Side-chain replacements in a minibinder for a metallophosphoesterase family protein

The target was a metallophosphoesterase family protein from Sphingomonas.

Target sequence: MTVLFTADTHFGDHRTINIQKRPFDSVAAMDAVLIKRWNAVVGPGDIVWHLGDVARRAADVPALLARLHGTKHLLRGNTDPDATADAPGWASVASYAEIDLAGHRLIMCHYPFRSWNGQHRRALNLHGHSHGRLKPVLRQYDVGVDARGFTPVTLEQIIAA

Starting binder sequence: QDSFLSELFGIAGNEAGLSSEQMNEFITALMKAQKERARELGRELTDDEEEEVFLEVFKKVLEKHGKDMSLLEKTKRRFEELKQ

Computed backbone of the complex, before any changes:
């Protein structure tokens, strides 16, 4: 069982190709790559924390979650309406979480924090929202697909980078 | 803008000593309130309107959980600094 992190998939959202300069010829090509790369690293018994901004159309979310491997936890982003959050296929839905993993305390939210609980005790802040554009800060990590090669990542990969 | 929100969440939520559950409650209520205000106005919120909603929700959470109410003025001053 492996725990992985992702954010800002924006499934079905053609605007991310223009705004975020995502390297795809179409939204269909983008979605196919996002699903392929997710399922290449996430097995059926693995856990994924999605830190928000899931998809353009909430109506697509149930089918997307059925195609994606793993047990999925959502931390809502600013573009995740109630219909996305209420979709079948989430193991949990929240806006903020603190967990312990591999000897690290993780402070997780869609939004990056300027300071966070346990920061001076070496707690890590995992976030999305910034699409790889936020200036690096010690122990703060953008786990969004724009920062992570459009692939969910393990904590070991986050820290090593 | 991204840095604006990150400043506010760090100042308001972390300094108040909110538990994980209380932080979840705060951020959930804030997102809901901001969406409702934008819907009522028929447009996206201005920075001043986001500040107003933030302070309204933060005040309620601080009162509900018996936290230091002086943090409202501290947060308001930080809002003013970020506008510079």
């Amino acid at each position: 069982m492996t725990v992985l992190f992702t954010a800002d998939t924006h499934f079905g959202d053609h605007r991310t190709i223009n705004i975020q300069k995502r390297p795809f010829d179409s939204v269909a090509a983008m979605d196919a790559v996002l699903i392929k790369r997710w399922n290449a690293v996430v097995g059926p018994g693995d856990i994924v924390w999605h830190l928000g901004d899931v998809a353009r159309r909430a109506a697509d979310v149930p089918a997307l979650l059925a195609r994606l491997h793993g047990t999925k936890h959502l931390l809502r982003g600013n573009t995740d309406p109630d219909a996305t959050a209420d979709a079948p296929g989430w193991a949990s839905v929240a806006s903020y979480a603190e967990i312990d993993l591999a000897g690290h305390r993780l402070i997780m939210c869609h939004y990056p924090f300027r300071s966070w609980n346990g920061q001076h005790r070496r707690a890590l802040n995992l976030h999305g929202h910034s699409h790889g554009r936020l200036k690096p800060v010690l122990r703060q990590y953008d786990v969004g697909v724009d920062a992570r090669g459009f692939t969910p990542v393990t904590l070991e990969q986050i820290i090593a980078a | 803008q991204d840095s604006f929100l990150s400043e506010l969440f760090g100042i308001a939520g972390n300094e108040a000593g909110l538990s994980s559950e209380q932080m979840n409650e705060f951020i959930t209520a804030l997102m809901k309130a901001q969406k409702e205000r934008a819907r009522e106005l028929g447009r996206e919120l201005t920075d001043d309107e986001e500040e107003e909603v933030f302070l309204e929700v933060f005040k309620k959470v601080l009162e509900k959980h018996g936290k230091d109410m002086s943090l409202l003025e501290k947060t308001k001053r930080r809002f003013e600094e970020l506008k510079q």

All structures were computer models, and effects on binding were predicted from them rather than measured.

The first mutant, I27Y, was predicted to diminish binding greatly. In the starting binder, Ile27 of helix 2 lay against target Ser95 and Tyr96. With tyrosine there, the binder could not be placed reliably on the target. The larger ring may not have fitted the space that isoleucine filled, and the replacement was dropped.

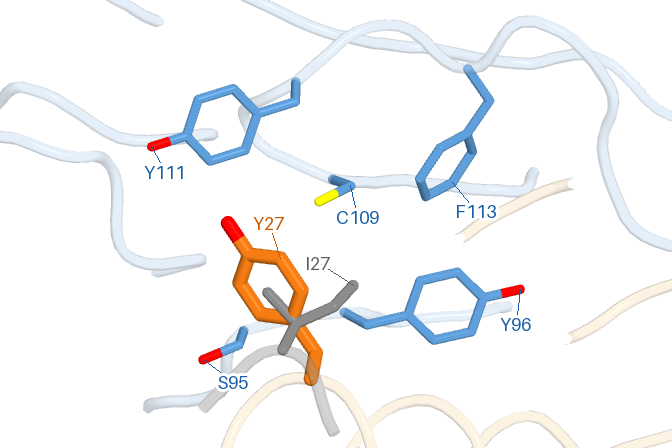
I27Y near target Ser95, Tyr96, Tyr111 and Phe113, with the old side chain in gray, the new one in orange and target residues in blue. In every panel, a dashed line is a polar contact in that particular model; some don't hold up in repeat predictions, and the text doesn't count them.

F9L+K35H was predicted to boost binding greatly. In helix 1, Phe9 had touched target Tyr111 and Phe113, whereas Leu9 touched only Phe113, and binder Ile11 gained a contact with target Arg114. In helix 2, Lys35 had sat near the like charge of target Arg76, while His35 made no lasting contact. Relief of repulsion or an easier fit for leucine could explain the gain, but neither replacement was tested alone. This mutant became the parent sequence, the basis for further replacements and comparisons.

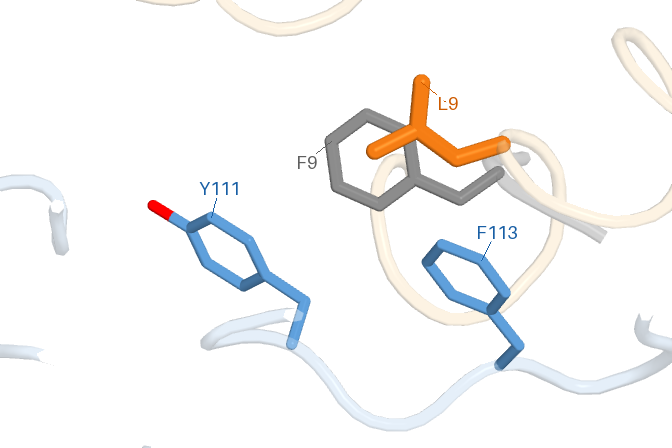
F9L beside target Tyr111 and Phe113.

For G13T+F54Y, the prediction was diminished binding. Gly13 in helix 1 had lacked a steady partner, and Thr13 reached target Trp116; position 54 in helix 3 made no stable contact with either ring. Binder Glu7 and Asn14 gained contacts, but Ser6 and Ile11 lost their packing against target Pro112 and Arg114, respectively, suggesting that helix 1 had settled differently.

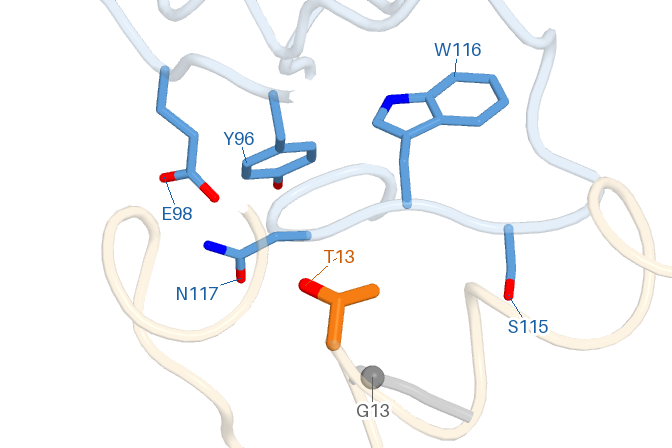
G13T with target Ser115, Trp116 and Asn117.

S6N+S20R was predicted to be very harmful. In helix 1, Asn6 kept the backbone hydrogen bond with target Arg114 but lost the bond that Ser6 had made to the backbone of target Pro112. In helix 2, Ser20 had rested against target Glu98; Arg20 also reached Tyr96 and bonded to the Glu98 backbone. Either larger residue may have suited its site poorly, despite the added contacts.

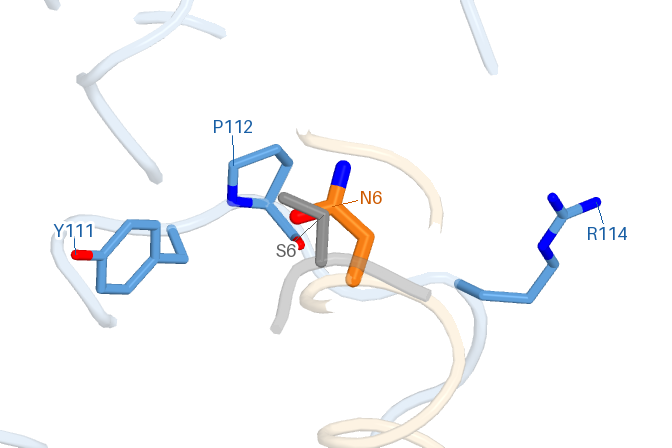
S6N among target Tyr111, Pro112 and Arg114.

Predicted binding was essentially unchanged by I11M+S20A. Ile11 in helix 1 had touched target Arg114 and Ser115, and Met11 retained only Arg114. Ala20 met target Glu98 as serine had, so the hydroxyl appeared dispensable. The parent sequence was retained.

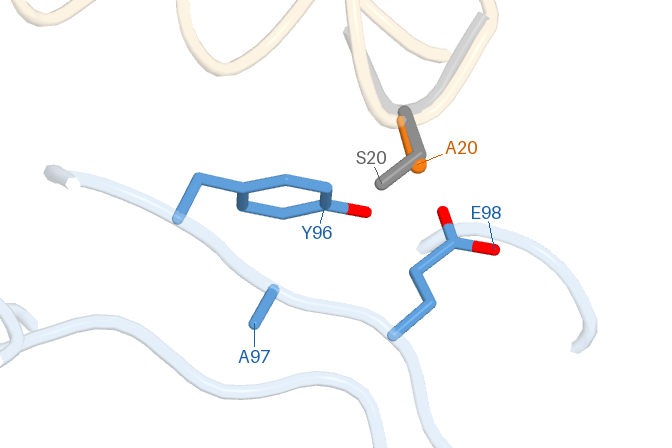
S20A beside target Tyr96, Ala97 and Glu98.

Q1Y+M23G was predicted to diminish binding sharply. Neither glutamine nor tyrosine at the binder's N terminus held a contact with the target. Met23 in helix 2, however, had nestled against target Tyr96 and Phe113, and Gly23 only grazed Tyr96. Glycine removes hydrophobic surface and tends to destabilize helices, making M23G the likelier cause, although it was not tested separately.

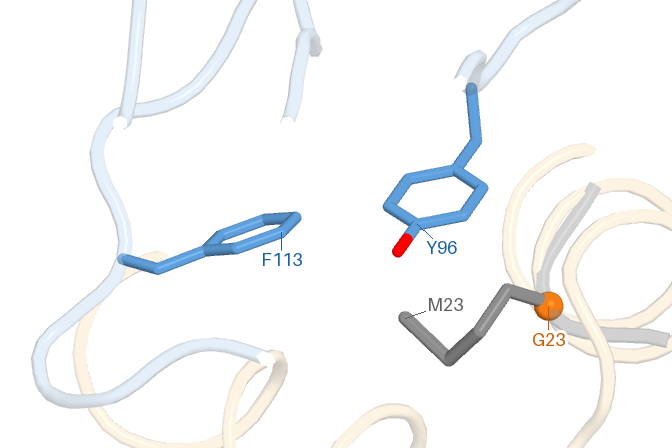
M23G with target Tyr96 and Phe113.

The mutant Q1S+S20Q was predicted to be harmful. Binder position 1 again had no steady partner. Gln20 extended serine's contact with target Glu98 to Tyr96 and Ala97 and hydrogen-bonded to the Glu98 backbone. As with arginine, a longer residue here made more contacts in a poorer design, though in both cases a second replacement obscured the cause.

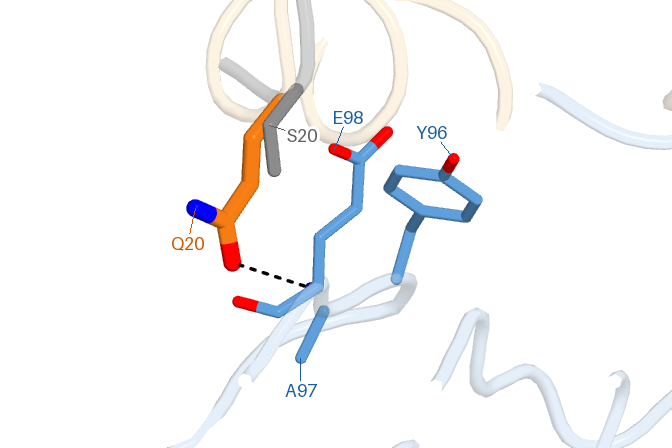
S20Q alongside target Tyr96, Ala97 and Glu98.

T75A was predicted to boost binding. Neither Thr75 nor Ala75, in helix 4, made a persistent target contact. Elsewhere, binder Ser6 gained a hydrogen bond to the backbone of target Arg114, and binder Glu7 and Asn14 packed against target Arg114 and Trp116, respectively. Binder Ser6 and Ile11 gave up packing on target Pro112 and Arg114. Alanine favors helices more than threonine does, so the benefit may have come indirectly through the fold. The parent sequence now carried F9L+K35H+T75A.

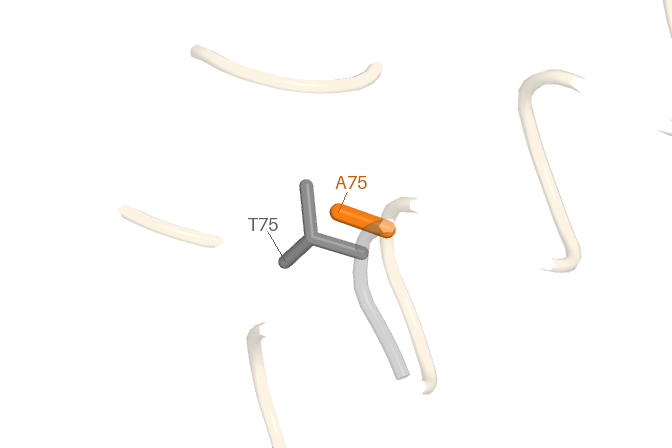
T75A, with no target residue near enough to be drawn.

On its own, G13T was predicted to diminish binding. Gly13 had only brushed target Asn117 in this parent sequence, whereas Thr13 pressed against Phe113, Trp116 and Asn117. Other packing appeared too, but binder Ser6 lost its new bond to target Arg114, and binder Met23 lost target Phe113. The branched side chain probably disturbed more useful interactions, which would also fit the result for G13T+F54Y.

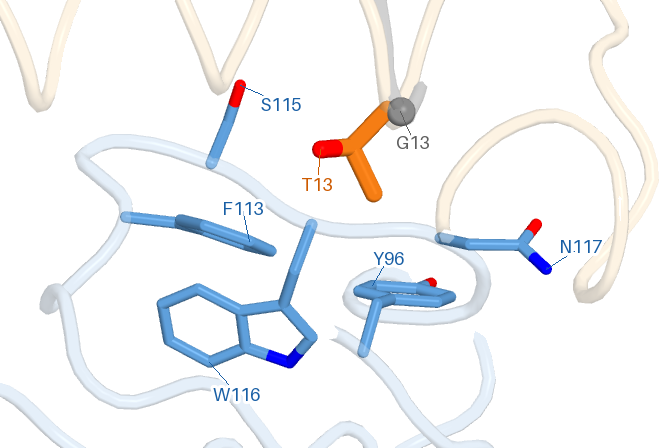
G13T amid target Phe113, Trp116 and Asn117.

S20A alone was predicted to be harmless, with no clear benefit. Ala20 preserved serine's contact with target Glu98 and added one with Tyr96. Either small residue seemed adequate, and serine stayed in the parent sequence.

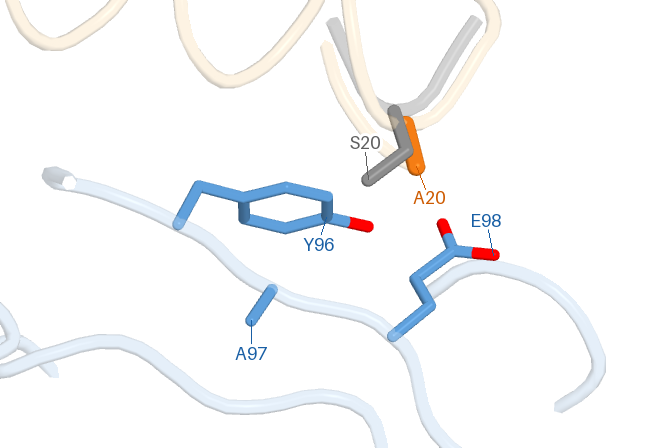
S20A near target Tyr96, Ala97 and Glu98.

E56S left predicted binding about where it was. This position in helix 3 had no steady target contact before or after, which probably explains why removing its charge mattered so little. The replacement was not kept.

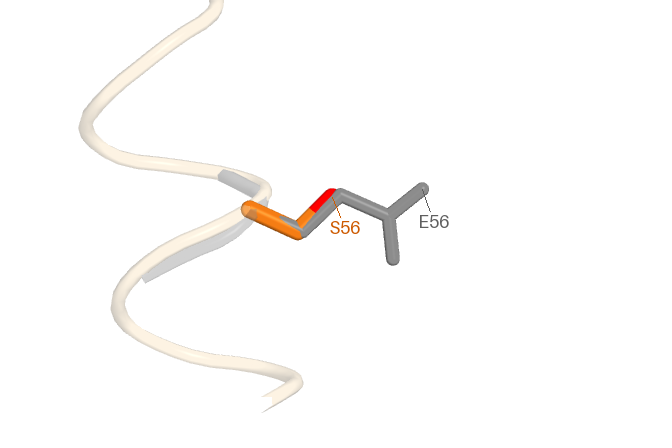
E56S, with no target residue within drawing range.

T28E was predicted to be neutral. Thr28 in helix 2 had hydrogen-bonded to target Ser95, which Glu28 scarcely reached. That bond apparently contributed little, as often happens when water can satisfy the same groups. Threonine was retained.

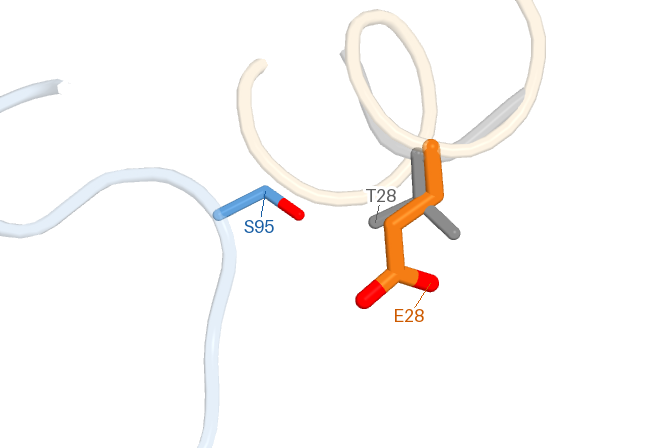
T28E next to target Ser95.

G10Q was predicted to be severely harmful. Gly10 in helix 1 had made glancing contact with target Phe113 and Ser115. Gln10 packed against Ser115 and hydrogen-bonded to it, but binder Ser6 lost its bonds to the backbone of target Arg114, and binder Asn14 left target Trp116. The absence of a side chain at position 10 probably let the helix approach closely enough for those interactions.

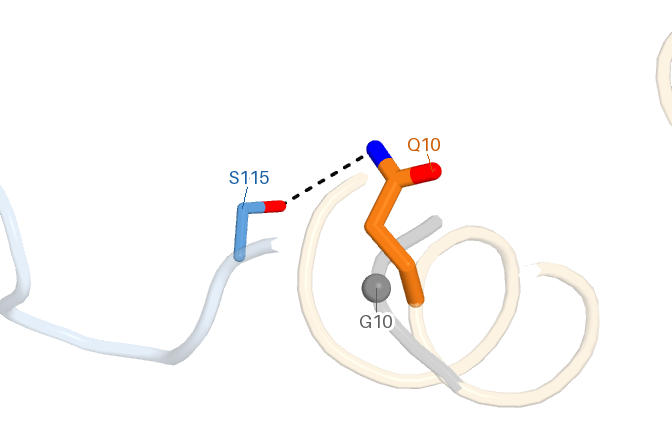
G10Q beside target Ser115.

With D2H, binding was predicted to stay much the same. Asp2 in helix 1 had hydrogen-bonded to target His129; His2 instead lay against target Arg114, and binder Ser6 lost its additional bond to that residue's backbone. The new packing may have offset the losses, or those bonds may have mattered little. Aspartate remained in the parent sequence.

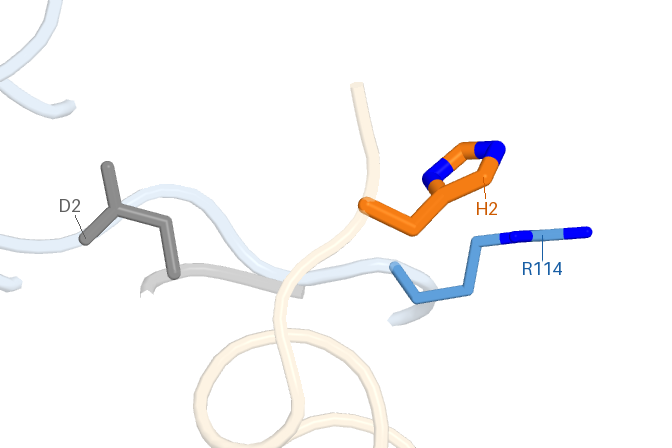
D2H near target Arg114, with the old binder superimposed on the new pose.

S6W+G10Y was predicted to diminish binding greatly. Trp6 lay against target Tyr111 without serine's bonds to the Arg114 backbone. Where glycine had hardly touched the target, Tyr10 contacted Phe113, Ser115, Trp116 and Asn117 and bonded to the Asn117 backbone. The binder shifted, and its Leu5, Asn14 and Met23 lost target Tyr111, Trp116 and Phe113, respectively, while its Lys32 approached the positive charge of target Arg76. One or both rings had probably wedged helix 1 out of position.

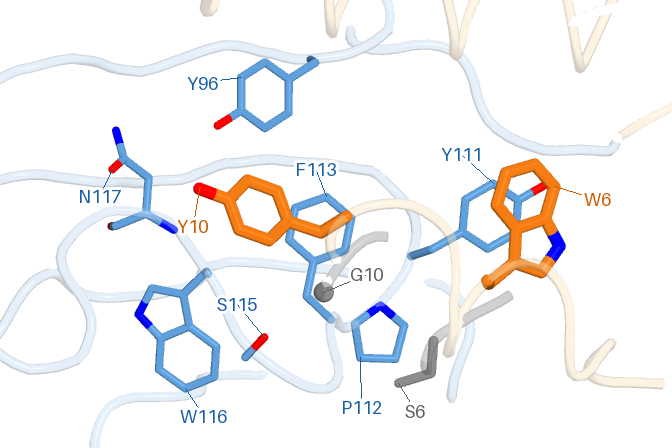
S6W+G10Y with target Tyr111, Phe113, Ser115, Trp116 and Asn117.

The best design was therefore F9L+K35H+T75A. It had a confidently modelled interface and was predicted to bind far better than the starting binder.

Final binder sequence: QDSFLSELLGIAGNEAGLSSEQMNEFITALMKAQHERARELGRELTDDEEEEVFLEVFKKVLEKHGKDMSLLEKAKRRFEELKQ

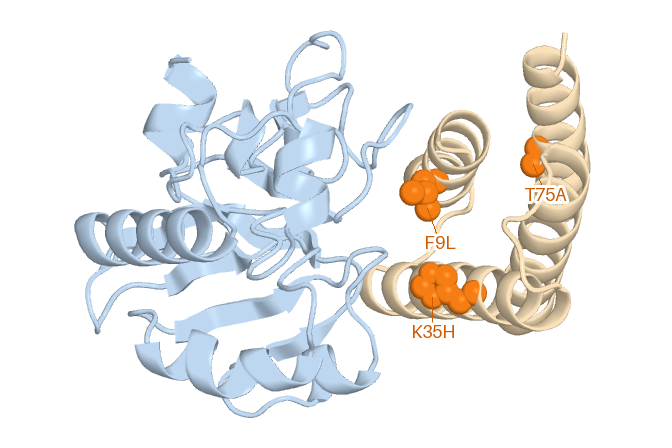
The final complex, with the target in pale blue, the binder in pale orange and the side chains from F9L+K35H+T75A as orange spheres.

For this target, the predictions favored a binder whose helix 1 lay close against the target loop from Tyr111 to Asn117. Binder Ser6 hydrogen-bonded to the backbone of target Arg114, and the acidic binder Glu7 formed a salt bridge with that arginine. The binder's aliphatic Leu5 and Leu9 covered target Tyr111 and Phe113, and its Asn14 met target Trp116. On helix 2, the favored arrangement placed hydrophobic Met23 and Ile27 against target Tyr96 and Met31 against target Tyr111, with the polar Asn24 bonded to the backbone of target Ser95. Serine or alanine sufficed at binder position 20, and positions 2 and 28 each tolerated a replacement.

The predictions also favored Leu9 together with His35, which removed a positive charge near target Arg76, and alanine at position 75, away from the interface. They argued against enlarging binder Gly10 or Gly13 and against tyrosine at position 27. Less certainly, because the evidence came from paired replacements, they disfavored larger residues at positions 6 and 20 and loss of the Met23 side chain. Preserving the close fit of helix 1 appeared to matter more than adding contacts with bigger side chains.